A binder for this nucleotidyltransferase domain-containing protein from Bacteroidota faces a mixed chemical surface. On the largely helical site, nonpolar isoleucine, leucine and methionine side chains lie beside carboxylates and hydroxyls. Covering the nonpolar groups is favorable, but any polar group buried along with them needs a partner to replace the water it loses.

The target sequence is: MLHDYVDICRELVLSTIDSNRYAVFLFGSRARGNHFPHSDIDIGLWGNEEMDARTMLDLEEALENSMIPYKVDLVDFKRTDESFRKVALENIVIWNSPPAFHWPLTTTTVH

The starting binder, a nanobody, is: QVQLQESGGGLVQAGGSLRLSCAASRSDLIILFMNWYRQPPGMQRELVATITDTGLTLYADSVKGRFTISRDRARNTVYLQMNSLKPEDTGVYYCNARIKDLRTGTKEAYWGQGTQVTVSS

A model of the two together, with the target as the first chain:
């Protein structure tokens, strides 16, 4: 059974974070569809509070120890500035959106 | 108390087969993302196989085609079927799983205690 490594990455992240508290989404070149074959997997995490450090470290270790052959970049969007967010949110694939989470109006989702 | 228990290890001749099991200690614990690791004698622990919540699987190159990871959701158990065993497969096999506790809604990773697999030539 062959699987897309991005899908396995998604399941690992969603199995780790509290999906009631954090939006999770793919951004960057893989979301835009202009990536190279070995491009990083850029994953956004966004909640009302910064991601707990233990959870972030646990997730980073799990990804590092996985058989995913690409670099996976986890970005806590609570820690980013507005100019970064405007660019990053131009093309995203939403993996999780908590009911209380409000996406900026300028967010453009892709499939 | 959240516990993972491995079973199914033992001594087997090269070319033989074993099936390892990893079960959660309570029925309200849901195994989400699960890995089998092994630690050969005197070496570092290494990832052998992964199964995701929806059943996606990955294998280390050294075991592809010989090992199969699977799960039985009704029994809340994950298996590692090991065929065509070689002496280099010898080691302590650990399950490592992300578990959702339905009582609290929390998701945490747990390790089992390990089960010894010895493959003689």

Residues are numbered sequentially along each chain, not by an antibody scheme. All structures are computed, and effects on binding are predicted from them rather than measured.

The nanobody initially uses all three binding loops. In CDR1, Leu32 rests on target Ser15, and Phe33 covers target Ile8, Glu11 and Leu12. In CDR2, Thr52, Asp53 and Thr54 hydrogen-bond to target Glu11. In CDR3, Arg98 and Lys107 both meet target Ser15. Framework residue Leu47 lies against target Ser66 and Met67. Each step mutates the baseline, the best design so far.

Step 1, Leu58Ala + Arg98His, is predicted to improve binding. In CDR2, Leu58 touches target Tyr5, Ile8 and Met67, whereas the smaller alanine reaches only Met67. Arg98 gives up contact with target Ser15 and Thr16 and a salt bridge to target Asp58, and the histidine settles against target Leu12. Binder Tyr37 gains a hydrogen bond to the backbone of target Asn65. Shorter side chains may let the surfaces fit together better, although neither mutation can be credited separately. Both enter the baseline.

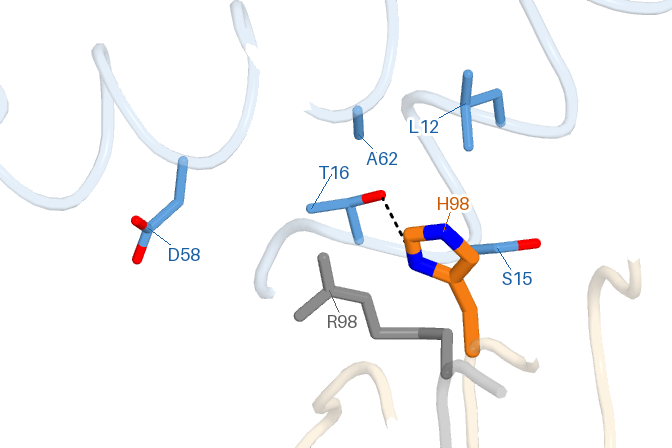
Arg98His is shown near target Leu12, Ser15, Thr16 and Asp58, with the old side chain gray, the new one orange and target residues blue. The close-ups each come from a single predicted structure, whose polar contacts are dashed; only those that persist from model to model count as bonds in the text.

Step 2, Leu32Met + Asp53Glu + Lys107Met, is predicted to impair binding severely. In the baseline, Leu32 touches target Ser15 and the Asp53 backbone bonds to target Glu11. Lys107 lies along target Ser15 and Thr16, hydrogen-bonding to target Ser19 and the backbone of target Leu14 and Ile17. The variant cannot be placed reliably, so its contacts are unknown. Methionine lacks lysine's ammonium group, one plausible cause among the three changes. The baseline stands.

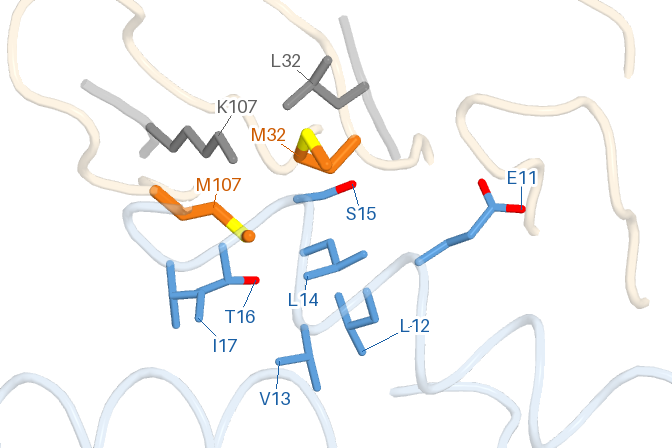
Lys107Met and Leu32Met are shown beside target residues Glu11 through Ile17.

In step 3, Phe33Val + Thr52Val, the nanobody is predicted to bind far more weakly. Both original residues contact target Ile8 and Glu11, and no dependable complex emerges without them. Valine has less reach than the phenyl ring, and although it mimics threonine's shape, it has no hydroxyl to offer target Glu11. Either loss could matter, and neither mutation is kept.

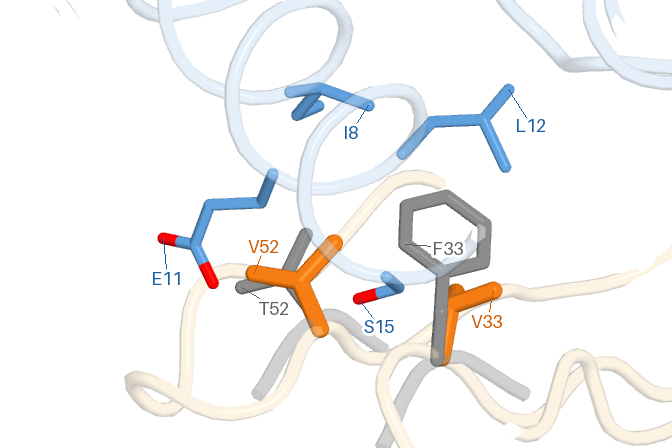
Phe33Val and Thr52Val appear with target Ile8, Glu11, Leu12 and Ser15.

Step 4 makes Lys107Leu alone and greatly impairs predicted binding. The lysine's hydrogen bonds disappear and the nanobody shifts, bringing the leucine against target Asp58, with a backbone hydrogen bond. Binder Phe33 leaves target Ile8 and Glu11 for Ala62 and Ser66, and binder Tyr37 loses its bond to target Asn65. This suggests that the lysine holds the binder in register through polar contacts that a hydrocarbon cannot make. Lys107 stays.

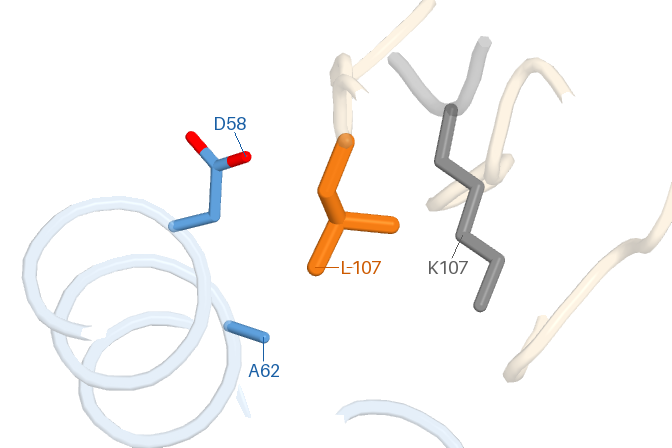
Lys107Leu is drawn with target Asp58 and Ala62.

Step 5, Thr54Ser, leaves predicted binding about the same. Serine preserves both the backbone and side-chain hydrogen bonds to target Glu11, losing only threonine's packing against that residue. The methyl group therefore seems dispensable here. With no clear gain, the baseline retains threonine.

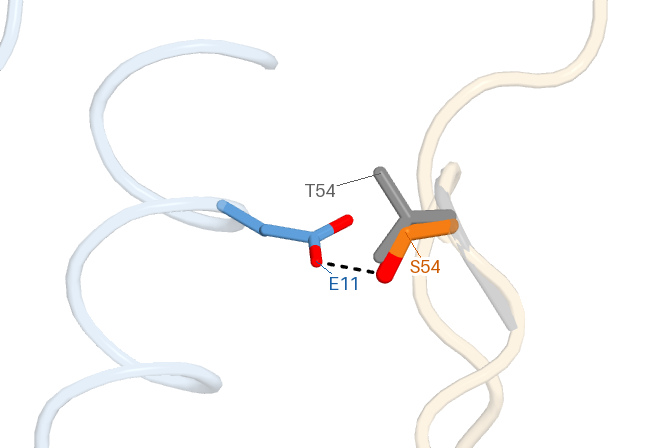
Thr54Ser is shown beside target Glu11.

The variant in step 6, Phe33Val + Lys107Leu, is predicted to bind much more weakly and is set aside. It removes both the ring over target Ile8, Glu11 and Leu12 and the donor to target Leu14, Ile17 and Ser19, leaving its orientation uncertain. Since Lys107Leu is already damaging alone, the result says little about valine at binder position 33.

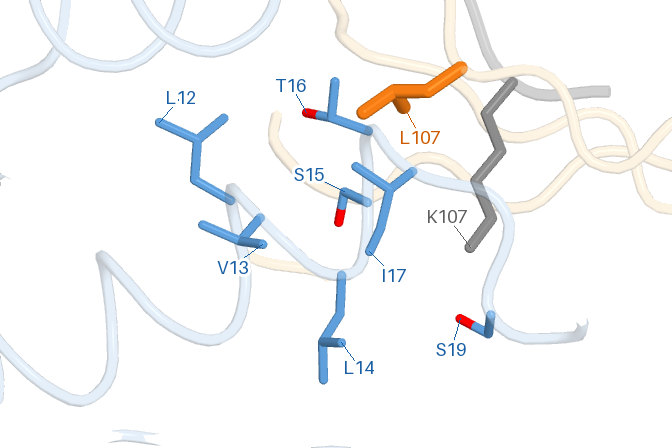
Lys107Leu appears among target Leu14, Ser15, Thr16, Ile17 and Ser19.

Step 7, Asp53Tyr + His98Asn + Lys107Gln, is predicted to impair binding sharply. The original residues engage target Glu11, Leu12 and the stretch from Leu14 to Ser19, respectively, and no trustworthy contacts can be assigned to their replacements. Glutamine can donate hydrogen bonds but is shorter than lysine and uncharged. Reach or charge may thus matter, though the accompanying mutations prevent a firm conclusion. All three are dropped.

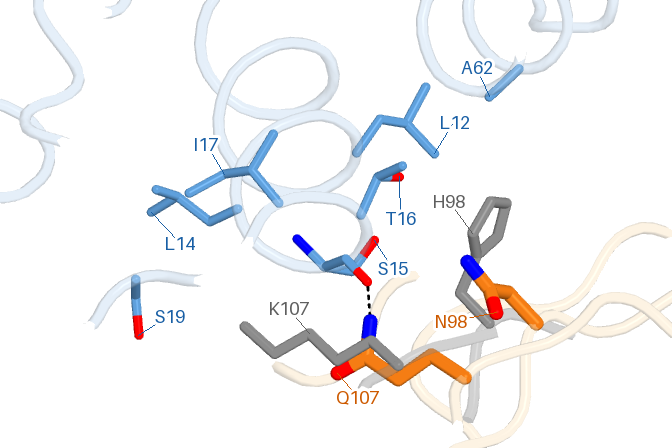
Lys107Gln and His98Asn are shown with target Leu12, Leu14, Ser15, Ile17 and Ser19.

With Thr54Asn, step 8 yields a design predicted to bind far more weakly. Threonine's bonds to target Glu11 give way to an interface too uncertain to describe. Serine is tolerated here, so polarity alone appears insufficient: a small hydroxyl probably fits beside the carboxylate where a larger amide does not. The baseline is unchanged.

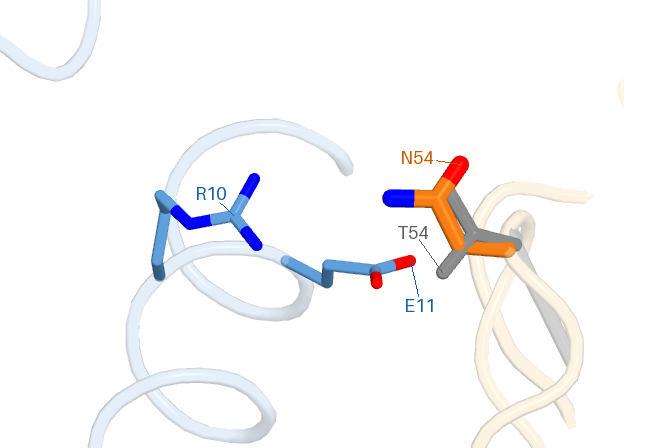
Thr54Asn is drawn near target Arg10 and Glu11.

Step 9, Thr50Ile + Thr52Val, strongly impairs predicted binding and is discarded. Binder Thr50 only grazes target Met67, while Thr52 touches target Ile8 and hydrogen-bonds to target Glu11. Both mutations remove a hydroxyl, and the variant has no well-defined placement. Loss of the bond to the glutamate would fit both this result and step 3, but neither isolates Thr52Val.

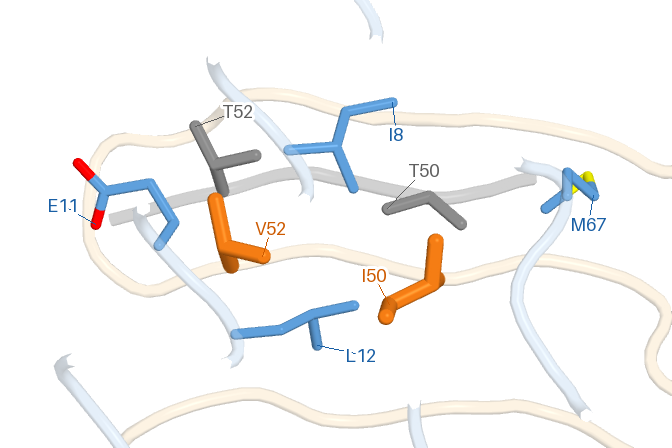
Thr52Val and Thr50Ile appear with target Ile8, Glu11, Leu12 and Met67.

In step 10, Leu32Thr + Thr54Pro + Leu56Ile, the binder is predicted to bind much more weakly. The baseline has Leu32 on target Ser15, Thr54 on target Glu11, and Leu56 on target Asp7 and Ile8. The new arrangement is unresolved. Proline has neither a hydroxyl nor a backbone NH to donate to a carboxylate, making it a reasonable suspect, although replacing either leucine may also contribute. None is retained.

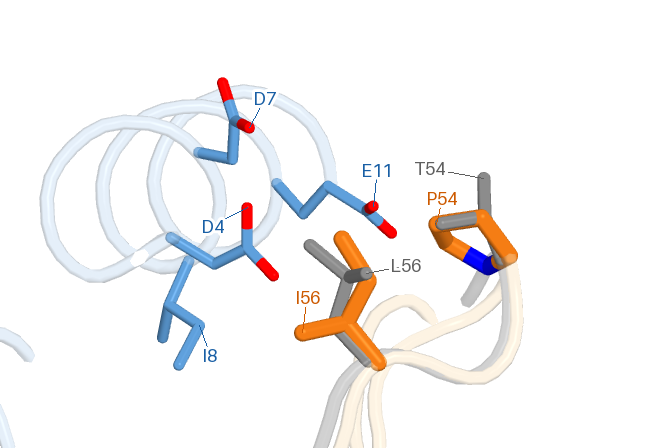
Leu56Ile and Thr54Pro are shown with target Asp4, Asp7, Ile8 and Glu11.

Step 11, Leu32Ser, is predicted to impair binding greatly. Leucine lies against target Ser15, whereas the serine variant finds no convincing position on the target. A polar neighbor evidently does not guarantee that a polar side chain will suit. Leucine's bulk may cover the helix surface or support the shape of CDR1, and it remains in the baseline.

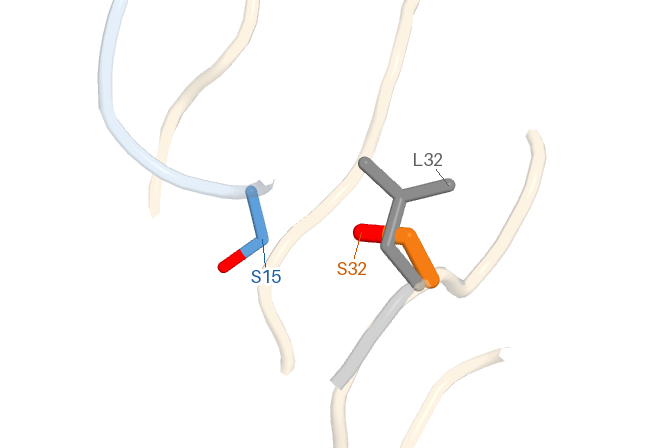
Leu32Ser is drawn beside target Ser15.

Step 12, Tyr59His, makes no appreciable difference to predicted binding. Either ring only brushes target Met67, consistent with a peripheral position that tolerates some change. The mutation is not carried forward.

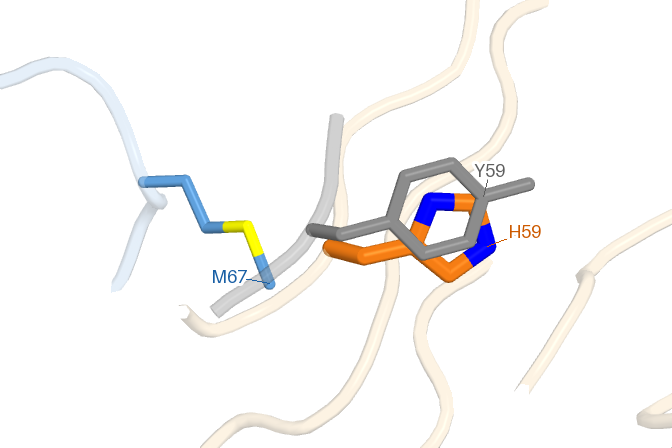
Tyr59His appears near target Met67.

Step 13 combines Phe33Met + Ala58Gly + His98Gln, and the result is predicted to bind far more weakly. The mutations alter the ring over target Ile8, Glu11 and Leu12, the methyl on target Met67 and the imidazole on target Leu12. No reliable complex shows what replaces these contacts. Exchanging rings for flexible chains and adding a glycine may loosen the binding surface, but the effects cannot be separated. The baseline holds.

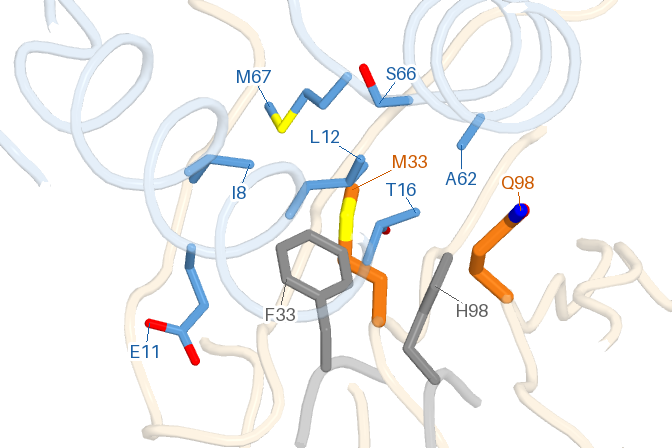
Phe33Met and His98Gln are shown with target Ile8, Glu11, Leu12 and Met67.

Leu32Thr + Phe33Tyr + Thr54Arg, in step 14, severely impairs predicted binding. The original side chains meet the target helix at Ile8, Glu11, Leu12 and Ser15, and the variant's contacts are indeterminate. Arginine could in principle pair with target Glu11, but may be too large for a position that accepts threonine and serine. Shortening binder residue 32 or adding a hydroxyl to residue 33 could also be costly. The set is rejected.

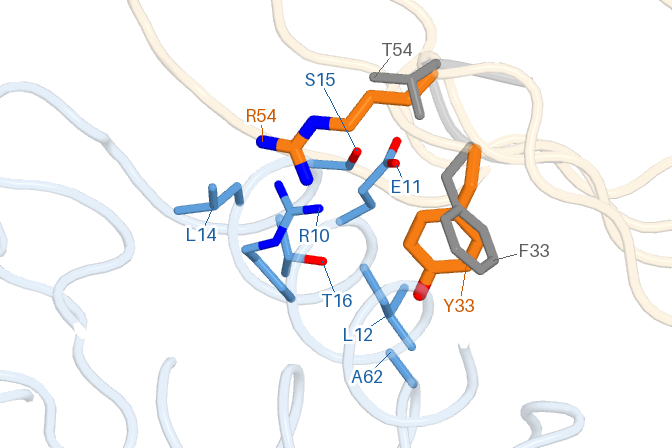
Thr54Arg and Phe33Tyr appear with target Arg10, Glu11, Leu12 and Ser15.

Step 15, Thr52Ser, gives a nanobody predicted to bind much more weakly. Threonine both hydrogen-bonds to target Glu11 and fits against target Ile8 and Glu11. Serine keeps the hydroxyl, yet the binding geometry becomes uncertain. The methyl group probably supplies packing or orients the hydroxyl, so Thr52 stays. The same substitution is neutral at binder position 54, showing how much its effect depends on its surroundings.

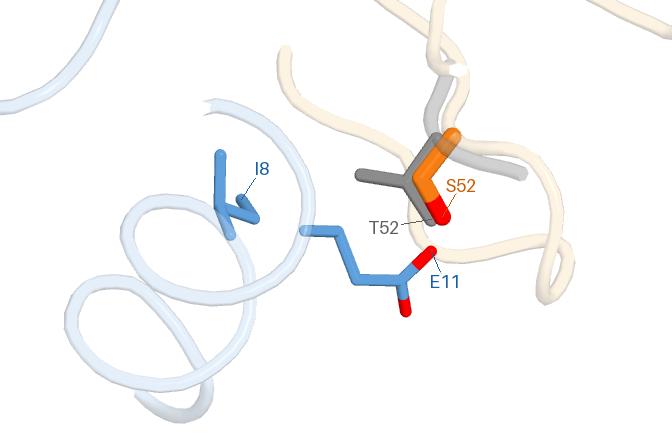
Thr52Ser is drawn with target Ile8 and Glu11.

Step 16, Lys100Leu, is predicted to improve binding. Neither residue at this CDR3 position makes persistent contact with the target, and elsewhere binder Tyr37 loses its hydrogen bond to the backbone of target Asn65. The contacts do not explain the gain. Leu100 joins Ala58 and His98 in the baseline.

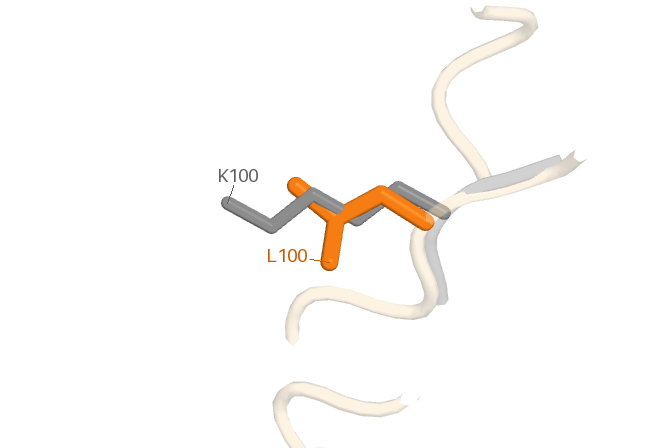
Lys100Leu is shown with no target residue close enough to draw.

Step 17 applies Lys107Leu to this new baseline and is predicted to impair binding greatly. The hydrogen bonds to target Leu14, Ile17 and Ser19 vanish, and leucine merely skims target Thr16, Asp58 and Ala62. As in step 4, the nanobody shifts and Phe33 moves to target Ala62 and Ser66. Binder His98 also leaves target Leu12. A similar displacement in two backgrounds strengthens the inference that Lys107 is an anchor, and the lysine is kept.

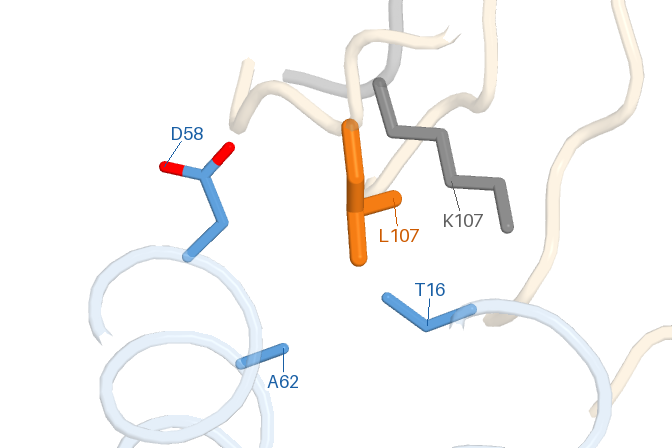
Lys107Leu appears with target Thr16, Asp58 and Ala62.

In step 18, Met34Leu + Thr54Ser + Tyr59Phe, the design is predicted to bind more tightly. Binder residue 34 has no lasting target contact in either form. Ser54 keeps the hydrogen bonds to target Glu11 without threonine's packing, and Phe59, like tyrosine, only grazes target Met67. Meanwhile, binder His98 moves from target Leu12 to touch and hydrogen-bond to target Ser15, which may contribute. Because Thr54Ser alone is neutral in an earlier baseline, the benefit may come from the other mutations or from the combination. All three are adopted.

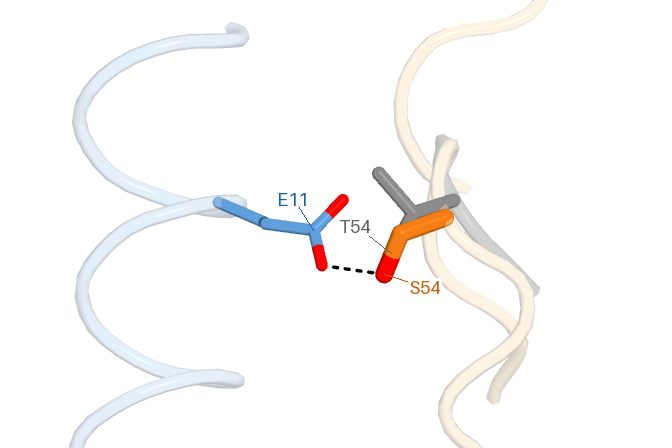
Thr54Ser is drawn next to target Glu11.

The best design overall carries Met34Leu + Thr54Ser + Leu58Ala + Tyr59Phe + Arg98His + Lys100Leu. It is predicted to bind far more tightly than the starting nanobody, and its interface is modelled with confidence.

Its sequence is: QVQLQESGGGLVQAGGSLRLSCAASRSDLIILFLNWYRQPPGMQRELVATITDSGLTAFADSVKGRFTISRDRARNTVYLQMNSLKPEDTGVYYCNAHILDLRTGTKEAYWGQGTQVTVSS

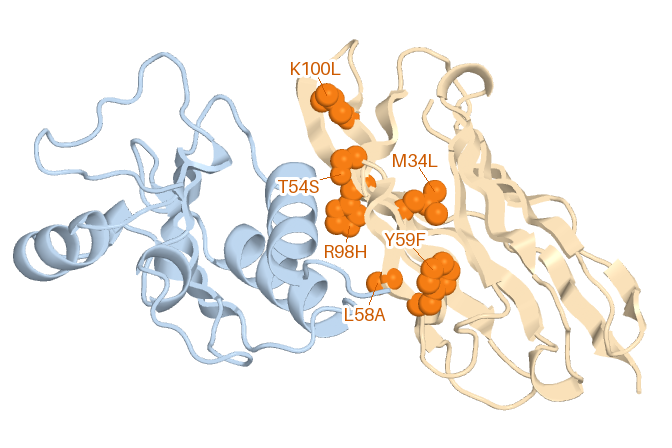
The final complex is shown with the target pale blue, the binder pale orange and side chains that differ from the start as orange spheres.

For this target, the predictions favor a binder with polar anchors around a packed helix face. Target Glu11 is served by the backbone of binder residues 53 and 54, threonine at 52, and a small hydroxyl side chain, serine or threonine, at 54. Target Ser19 and the backbone of target Leu14 and Ile17 are served by the long, charged donor of binder Lys107. Between these anchors, the favored binder keeps bulky Leu32 on target Ser15 and aromatic Phe33 over target Ile8 and Leu12, although Phe33 is only ever changed alongside other residues. Binder Leu47, Leu56, Ala58 and His98 complete the interface, the last two favored as a pair, and Leu100 helps without steady contact. The predictions argue against leucine at binder position 107, serine at 32 or 52, and asparagine at 54, and more tentatively against any change that removes an anchor's hydrogen-bond donor or crowds the target glutamate.